# Fitting antibody loops to an ArsR-type domain

How does one antibody satisfy a surface where acidic, basic and nonpolar side chains sit beside exposed backbone? Each polar group it buries gives up water and needs a new partner. Our target, an HTH arsR-type domain-containing protein, poses this problem to an antibody Fv. All structures and binding outcomes here are computed, not measured.

Target sequence: MALTEGPLDLDRAGRLAGTFKALGDPVRLRLLSMIASAADGEICVCDLTEAFSLTGPTISHHLRILREAGLVHGTRRGTWVYYRALPAELTRLAGVLVADRAALTPA

Starting Fv: VH: EVQLVQSGAEVKKPGSSVKVSCKASGYTFTDYYMHWVRQAPGQGLEWIGEIIPGNGRTKYNQKFKDRATLTVDKSTSTAYMELSSLRSEDTAVYYCARMDWDTDRVSFDVWGQGTLVTVSS VL: DIQMTQSPSSVSASVGDRVTITCKASQSIYDFLAWYQQKPGKSPKLLIYKADNLASGVPSRFSDSGSGTDFTLTISSLQPEDFATYFCQQVLSTPLTFGGGTKVEIK

This is the structural model for those sequences.
């Protein structure tokens, strides 16, 4: 549902703002990019931590924020969690920002 | 009881190497990061590096990257720190310490008793 | 690297005094801070983790306030067993770094 399709009510604006706030961090954007572009469709938290100078617990903190925003899914395999992006949710979020000139035309 | 028990004190000559052991008991060794920290006499604490016991992956303080080697032996639940090309300024107490990977508890909650390494000419 | 600046380097105090120790990070560490107590000849002991959480068995006279870059450890009523050296530590990123220490001495 694009912003140009009609005014958001307060509840929908609140939920969208929460999701955009989860993305509004350079570490989380980079994490999401790495997860979404992973060659095997998923990536181990151990490989994610190697890309940063941050501690493993700090990376896990950021991943929890992304997971709670519905942007990634984690699966535990032994000691480690493997993450994959949720493409339907990413597509839905992108659709919110897409401007449609036709939607701006008066009825 | 959770314990980290380190090997005994060492006296070394400059240019030699030392390997300090840290045996863990009372917990699942592969569930925690193992870190190494040192403290020169009368000085503060300096982080050397970390190792993930489950896969052996390491990160090092750049100051020590060319001289320090962290390893583990999972079968004995023992972590090792080796420091090569020793200098007199490496004289310090060396500690192992575990870190919980739980983001809400991130800290060094259990420390070894320390190992004094003395480097003298 | 994140520098941790701790002050004062020492403090002389009497039993019952309120003692404050400050710790400043060179950049925001959010709440990824720990405090340790070290007595002569002993290894450090965890007092406070994640800025304001008391470790198990630590008396309530110990507290932390602050976030971001500025943190303060407070001992509300100093006891004889509290004469020790105190260190702050950032646990956000590698290399992990400690404050220079504050020695609390009997007056």
């Amino acid at each position: 549902m694009a912003l140009t399709e009609g005014p958001l009510d307060l509840d929908r604006a609140g939920r969208l703002a929460g999701t955009f706030k989860a993305l509004g961090d350079p570490v989380r954007l980079r994490l999401l990019s790495m997860i979404a572009s992973a060659a095997d469709g998923e990536i181990c938290v151990c490989d994610l931590t190697e890309a940063f100078s941050l501690t493993g617990p700090t990376i896990s903190h950021h991943l929890r924020i992304l997971r709670e925003a519905g942007l990634v899914h984690g699966t535990r395999r032994g000691t480690w969690v493997y993450y994959r992006a949720l493409p339907a949710e990413l597509t839905r979020l992108a659709g919110v920002l897409v401007a449609d000139r036709a939607a701006l035309t008066p009825a | 009881e959770v314990q980290l028990v380190q090997s005994g004190a060492e006296v070394k000559k400059p240019g030699s190497s030392v390997k300090v052991s840290c045996k863990a008991s009372g917990y699942t060794f592969t569930d925690y990061y193992m870190h190494w920290v040192r403290q020169a006499p009368g000085q503060g604490l300096e982080w050397i590096g970390e190792i993930i016991p489950g896969n052996g992956r390491t990160k090092y303080n750049q100051k020590f990257k060319d001289r320090a080697t962290l390893t583990v032996d999972k079968s004995t639940s023992t972590a090792y720190m080796e420091l090569s090309s020793l200098r007199s300024e490496d004289t310090a107490v060396y500690y192992c310490a575990r870190m919980d990977w739980d983001t809400d508890r991130v800290s060094f909650d259990v420390w070894g008793q320390g190992t004094l390494v003395t480097v003298s000419s | 690297d994140i520098q941790m600046t701790q002050s004062p380097s020492s403090v002389s105090a009497s039993v019952g005094d309120r003692v404050t120790i400050t710790c400043k990070a060179s950049q925001s560490i959010y709440d990824f801070l720990a405090w340790y107590q070290q007595k002569p000849g002993k290894s450090p002991k965890l007092l406070i983790y994640k800025a304001d959480n008391l470790a198990s068995g630590v008396p309530s006279r110990f507290s932390d306030s602050g976030s971001g870059t500025d943190f303060t450890l407070t001992i509300s009523s100093l006891q004889p067993e509290d004469f020790a050296t105190y260190f702050c530590q950032q646990v956000l990123s590698t290399p992990l770094t400690f404050g220079g220490g504050t020695k609390v001495e009997i007056k």

Numbering is sequential along each chain. Binder residues are marked heavy or light; all others are the target's. Each trial is compared with the reference, the best design so far.

## The loops around target P57

Problem: Heavy M99, in CDR-H3, rests against target P57. Does heavy M99V weaken predicted binding?

Solution: Yes, greatly. No reliable bound structure emerges. Short, branched valine may be unable to reach the proline as methionine does.

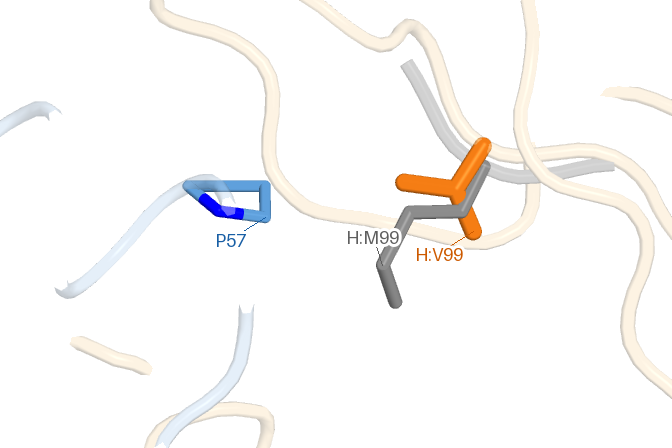
Heavy M99V overlaid on the reference pose beside target P57, with the old side chain gray, the new one orange and the target blue. These views use one predicted model apiece and draw its polar contacts as dashes; the text follows the consensus of the predictions, so the two can differ.

Problem: Light T94, in CDR-L3, hydrogen-bonds to the backbone of target S53 through both backbone and side chain. Which way does light T94S move predicted binding?

Solution: Neither way appreciably, so the reference stands. Serine keeps both bonds, suggesting that threonine's methyl is dispensable, and the light V91 backbone gains a bond to T58.

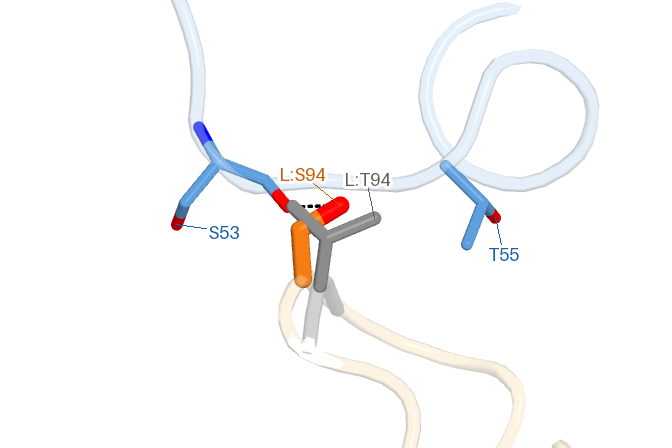
Light T94S beside target S53 and T55.

Problem: Heavy I52 in CDR-H2 touches target W80. Heavy T103 in CDR-H3 contacts P57 and H61 and bonds to the P57 backbone, while light F32 in CDR-L1 lies against T58 and H61. Could heavy I52L, heavy T103R and light F32W boost affinity?

Solution: No, predicted binding falls sharply, and the complex cannot be modelled with confidence. Arginine might be repelled by target R64, but no swap is tested alone.

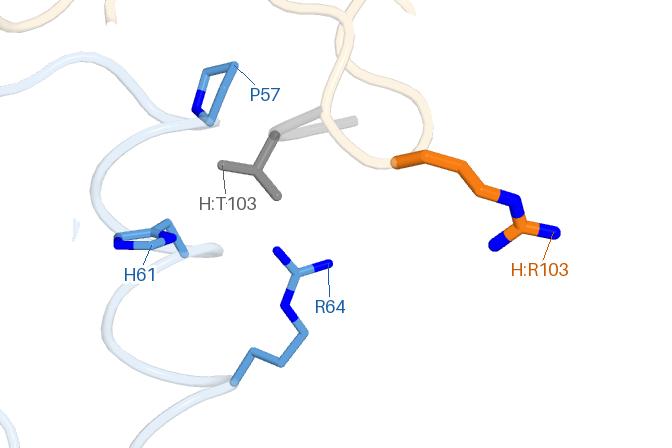
Heavy T103R overlaid on the reference pose, with target P57, H61 and R64.

Problem: Heavy W101 in CDR-H3 grazes target P57, S60, R76 and T79, and light S93 in CDR-L3 meets L54. Do heavy W101F and light S93V weaken predicted binding?

Solution: Yes, severely. Both swaps remove a hydrogen-bond donor, but without a trustworthy structure, contacts cannot explain the loss.

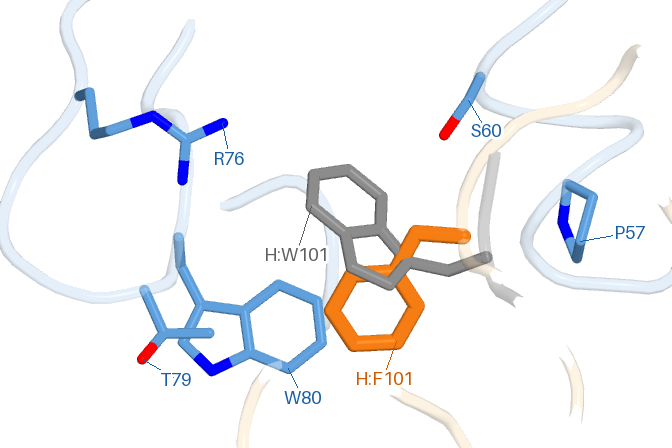
Heavy W101F among target P57, S60, R76, T79 and W80.

## The acidic patch and the exposed backbone

Problem: In CDR-H2, heavy N55 brushes target C46, and heavy R57 forms salt bridges with D47 and E50. In which direction do heavy N55L and R57Y shift predicted binding?

Solution: Steeply downward, leaving the binder's placement uncertain. Tyrosine cannot replace a positive charge between two carboxylates, a plausible cause, although the leucine may contribute.

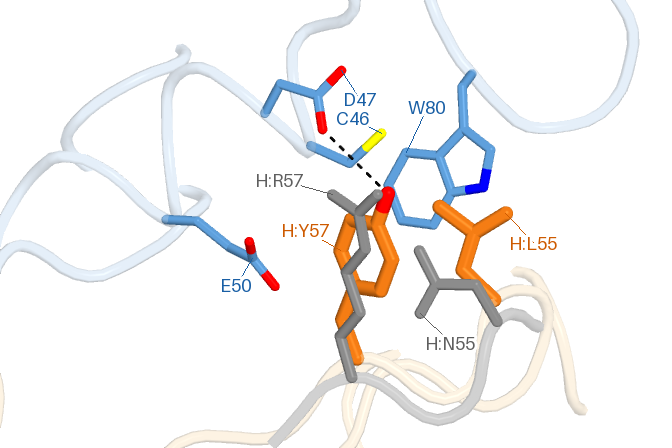
Heavy R57Y and N55L near target C46, D47, E50 and W80.

Problem: Light F32 contacts target T58 and H61. In CDR-L3, the backbones of light V91 and L92 bond to T55, and light L92 also bonds to and touches T58. Could light F32W, V91S and L92D improve binding?

Solution: No, binding is predicted to be far weaker, with no dependable bound arrangement. The polar replacements may unsettle the loop, or tryptophan may crowd its neighbours.

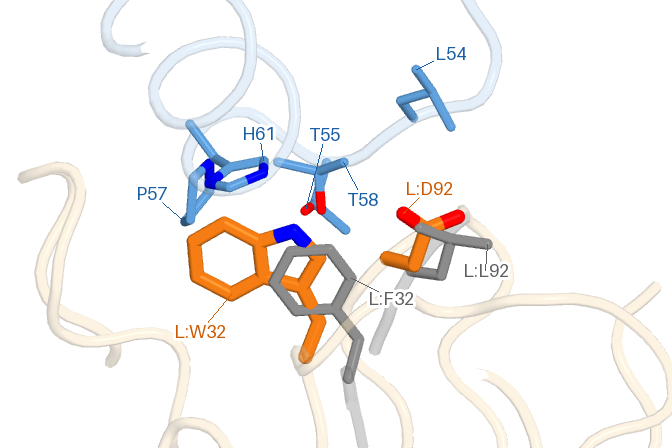
Light L92D and F32W with target L54, T55, P57, T58 and H61.

Problem: Heavy Y33 in CDR-H1 leans on target P57, heavy I52 on W80, and light S93 on L54. Do heavy Y33P, heavy I52L and light S93T weaken predicted binding?

Solution: Yes, they do, and the modelled placement is unreliable. Proline may distort the backbone, though the other swaps remain suspects. The starting Fv is still the reference.

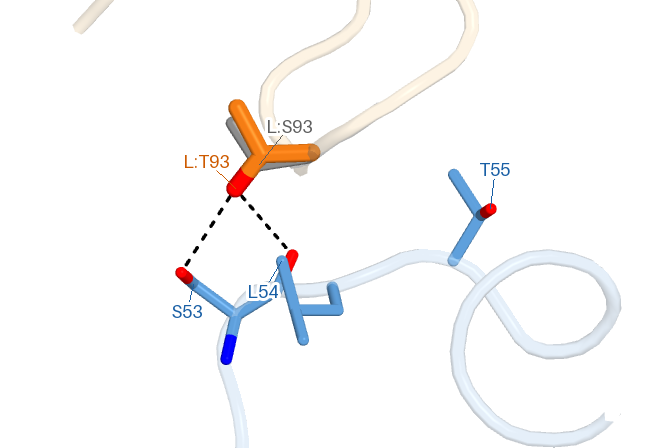
Light S93T beside target S53, L54 and T55.

## The R64 helix and the W80 strand

Problem: Heavy T103 touches target P57 and H61 and bonds to the P57 backbone. Which way does heavy T103D move predicted binding?

Solution: Upward, and this variant becomes the reference. Aspartate hydrogen-bonds to H61 and forms a salt bridge with R64, while the heavy W101 backbone gains a bond to S60. An acid probably suits this basic patch better than threonine does.

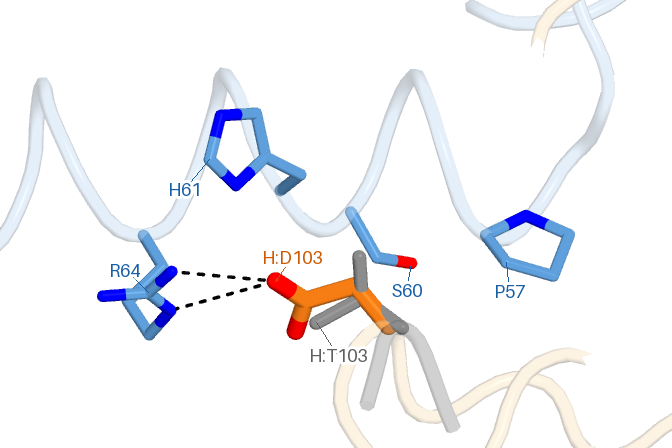
Heavy T103D with target P57, S60, H61 and R64.

Problem: Heavy G54 in CDR-H2 scarcely reaches target W80. Light L92 touches T58 and bonds through its backbone to T55 and T58. Could heavy G54Y and light L92Y boost affinity?

Solution: Yes, predicted binding rises greatly, and both swaps carry forward. Heavy Y54 lies against C46 and W80 and hydrogen-bonds to Y82. Light Y92 keeps the backbone bonds and adds contact with L54. Heavy T30 and Y33 now engage W80, and heavy D31 meets T79, although heavy W101 loses its S60 bond. The rings probably fill unused space, but their shares cannot be separated.

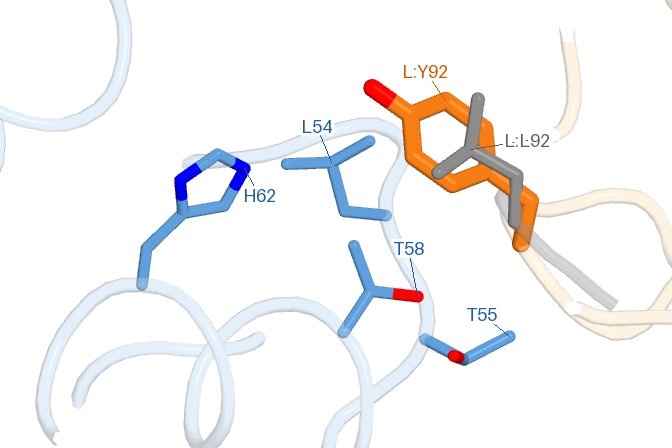
Light L92Y with target L54, T55, T58 and H62.

Problem: In CDR-H3, heavy D100 skims target P57, while heavy S107 has no lasting target contact; nor does light A51 in CDR-L2. Do heavy D100N, heavy S107G and light A51G weaken predicted binding?

Solution: No, they strengthen it, and all join the reference. None gains a contact itself. However, heavy W101 regains its S60 bond and meets V81, and heavy D103 trades contact with P57 for S60. The benefit may be indirect, through a resettling of CDR-H3.

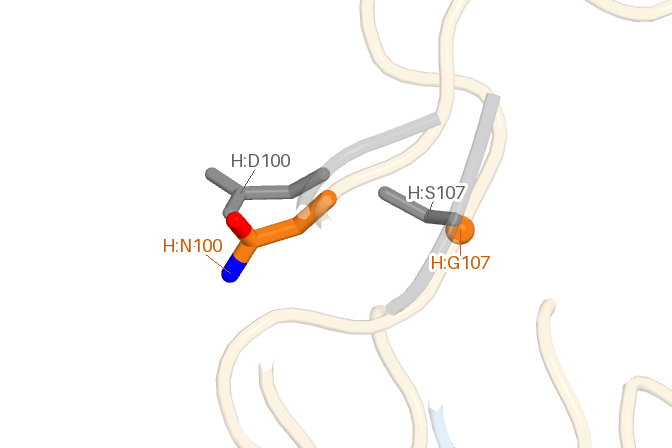
Heavy D100N and S107G, with no target residue near enough to draw.

Problem: Heavy Y54 contacts target C46 and W80 and bonds to Y82. Heavy W101 lies along T79, W80 and V81, its backbone bonded to S60. In which direction do heavy Y54I and W101Q shift predicted binding?

Solution: There is no clear shift, and the reference stays. Isoleucine still covers C46 and W80 but loses the Y82 bond. Glutamine keeps S60 and W80 and bonds to the T79 backbone, while heavy D102 gains a salt bridge with R76. Gains may offset losses.

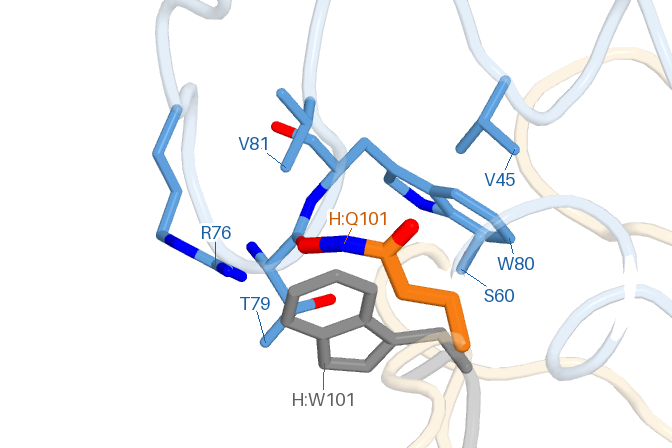
Heavy W101Q among target V45, S60, R76, T79, W80 and V81.

Problem: Heavy Y54 engages target C46, W80 and Y82, heavy M99 touches P57, and light Y30 in CDR-L1 has no consistent target partner. Could heavy Y54K, heavy M99E and light Y30D boost binding?

Solution: No, they reduce predicted binding. Lysine still reaches C46 and W80, and glutamate P57, but the Y82 bond goes, as does heavy N55's packing against C46. Placing charges on nonpolar surfaces may be the cost.

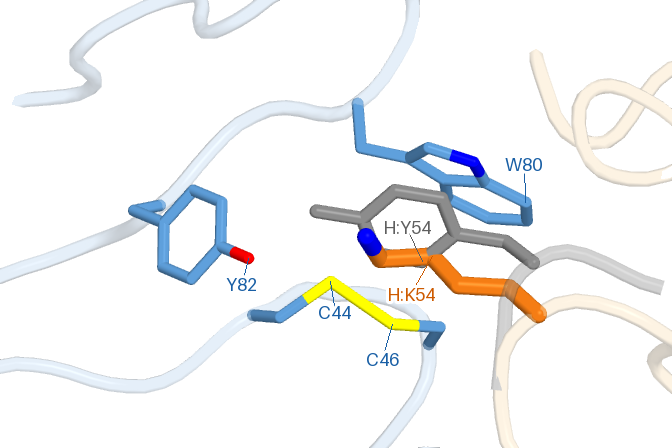
Heavy Y54K with target C44, C46, W80 and Y82.

Problem: Heavy W101 spans target T79 to V81 and bonds to S60, while heavy D103 engages S60, H61 and R64. Do heavy W101R and D103L weaken predicted binding?

Solution: No, it looks unaffected, and neither swap is kept. Arginine touches T79 and W80 and bonds to the T79 backbone, but sits near the like charge of R76. Leucine gives up the salt bridge and covers P57, S60 and H61. Packing may compensate, so the acid seems replaceable.

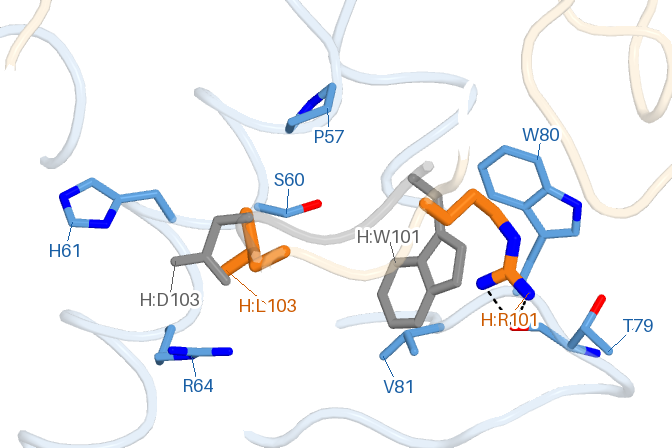
Heavy W101R and D103L with target P57, S60, H61, R64, T79, W80 and V81.

## CDR-H1 and CDR-H2

Problem: Heavy Y33 sits against target G56, P57 and W80. Which way does heavy Y33F move predicted binding?

Solution: It stays about level, so tyrosine remains. Phenylalanine keeps G56 and W80, while CDR-H3 exchanges some bonds and contacts around S60 and H61. The hydroxyl appears to matter little.

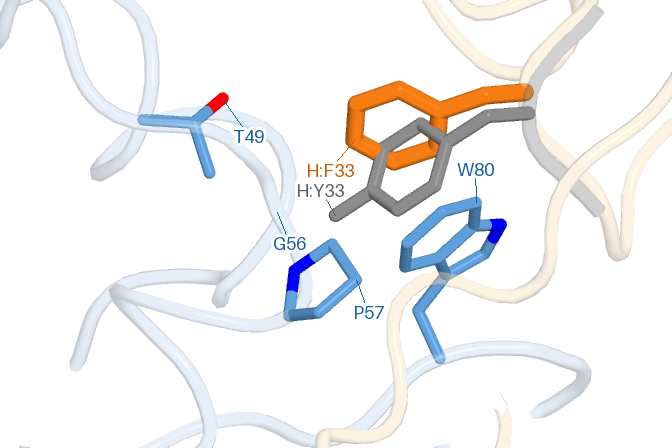
Heavy Y33F near target T49, G56, P57 and W80.

Problem: Could heavy Y33L, which removes the ring lying against target G56, P57 and W80, boost affinity?

Solution: No, predicted binding holds steady, and so does the reference. Leucine only grazes P57, which light F32 now contacts. The ring seems dispensable in this background.

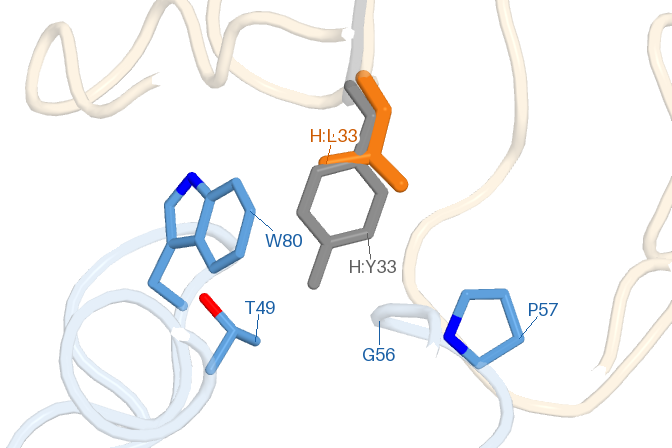
Heavy Y33L near target T49, G56, P57 and W80.

Problem: Heavy N55 now touches target C46 and hydrogen-bonds to its backbone and to D47. Does heavy N55A weaken predicted binding?

Solution: No, it looks much the same, and the swap is not retained. Alanine touches C46 without either bond. Perhaps those bonds only just repay the cost of displacing water.

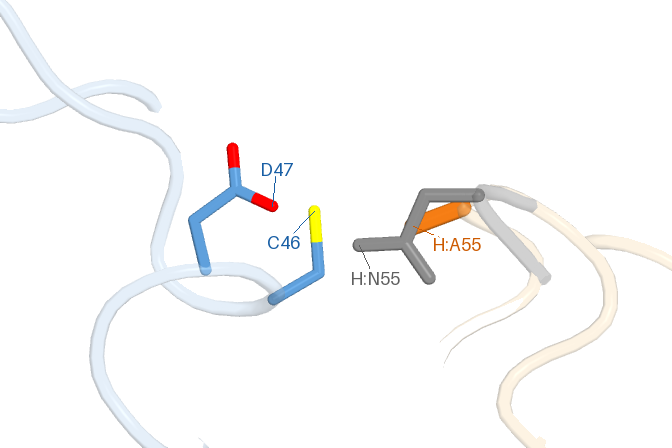
Heavy N55A beside target C46 and D47.

## The whole interface

The best design carries heavy G54Y, D100N, T103D and S107G with light A51G and L92Y. It is predicted to bind far better than the starting Fv, through a confidently modelled interface.

Final Fv: VH: EVQLVQSGAEVKKPGSSVKVSCKASGYTFTDYYMHWVRQAPGQGLEWIGEIIPYNGRTKYNQKFKDRATLTVDKSTSTAYMELSSLRSEDTAVYYCARMNWDDDRVGFDVWGQGTLVTVSS VL: DIQMTQSPSSVSASVGDRVTITCKASQSIYDFLAWYQQKPGKSPKLLIYKGDNLASGVPSRFSDSGSGTDFTLTISSLQPEDFATYFCQQVYSTPLTFGGGTKVEIK

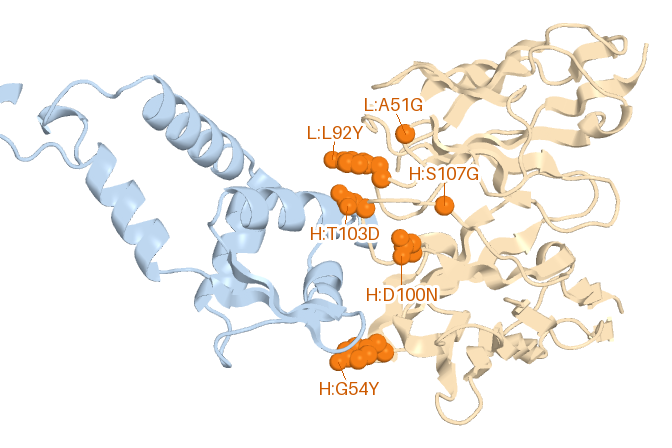
The final complex, with the target pale blue, the binder pale orange and side chains that differ from the start as orange spheres.

What does this target want? The predictions favor a long, uncharged side chain at heavy 99 against P57 and, less certainly, a positive charge at heavy 57 facing D47 and E50. Near H61 and R64, they prefer aspartate to threonine at heavy 103, though leucine is tolerated alongside heavy R101. Heavy K59 and light 92 and 94 supply hydrogen bonds to the target's exposed backbone.

They also favor, as a pair, bulky uncharged residues at heavy 54 against C46 and W80 and at light 92 against L54 and T58. Heavy N100, heavy G107 and light G51 help as a group. With these in place, heavy 33, 55 and 101 allow some variety.

The predictions argue against valine at heavy 99. On the weaker evidence of combined swaps, they also discourage charges at heavy 54, heavy 99 and light 92, arginine at heavy 103, proline at heavy 33, leucine at heavy 52 and tryptophan at light 32.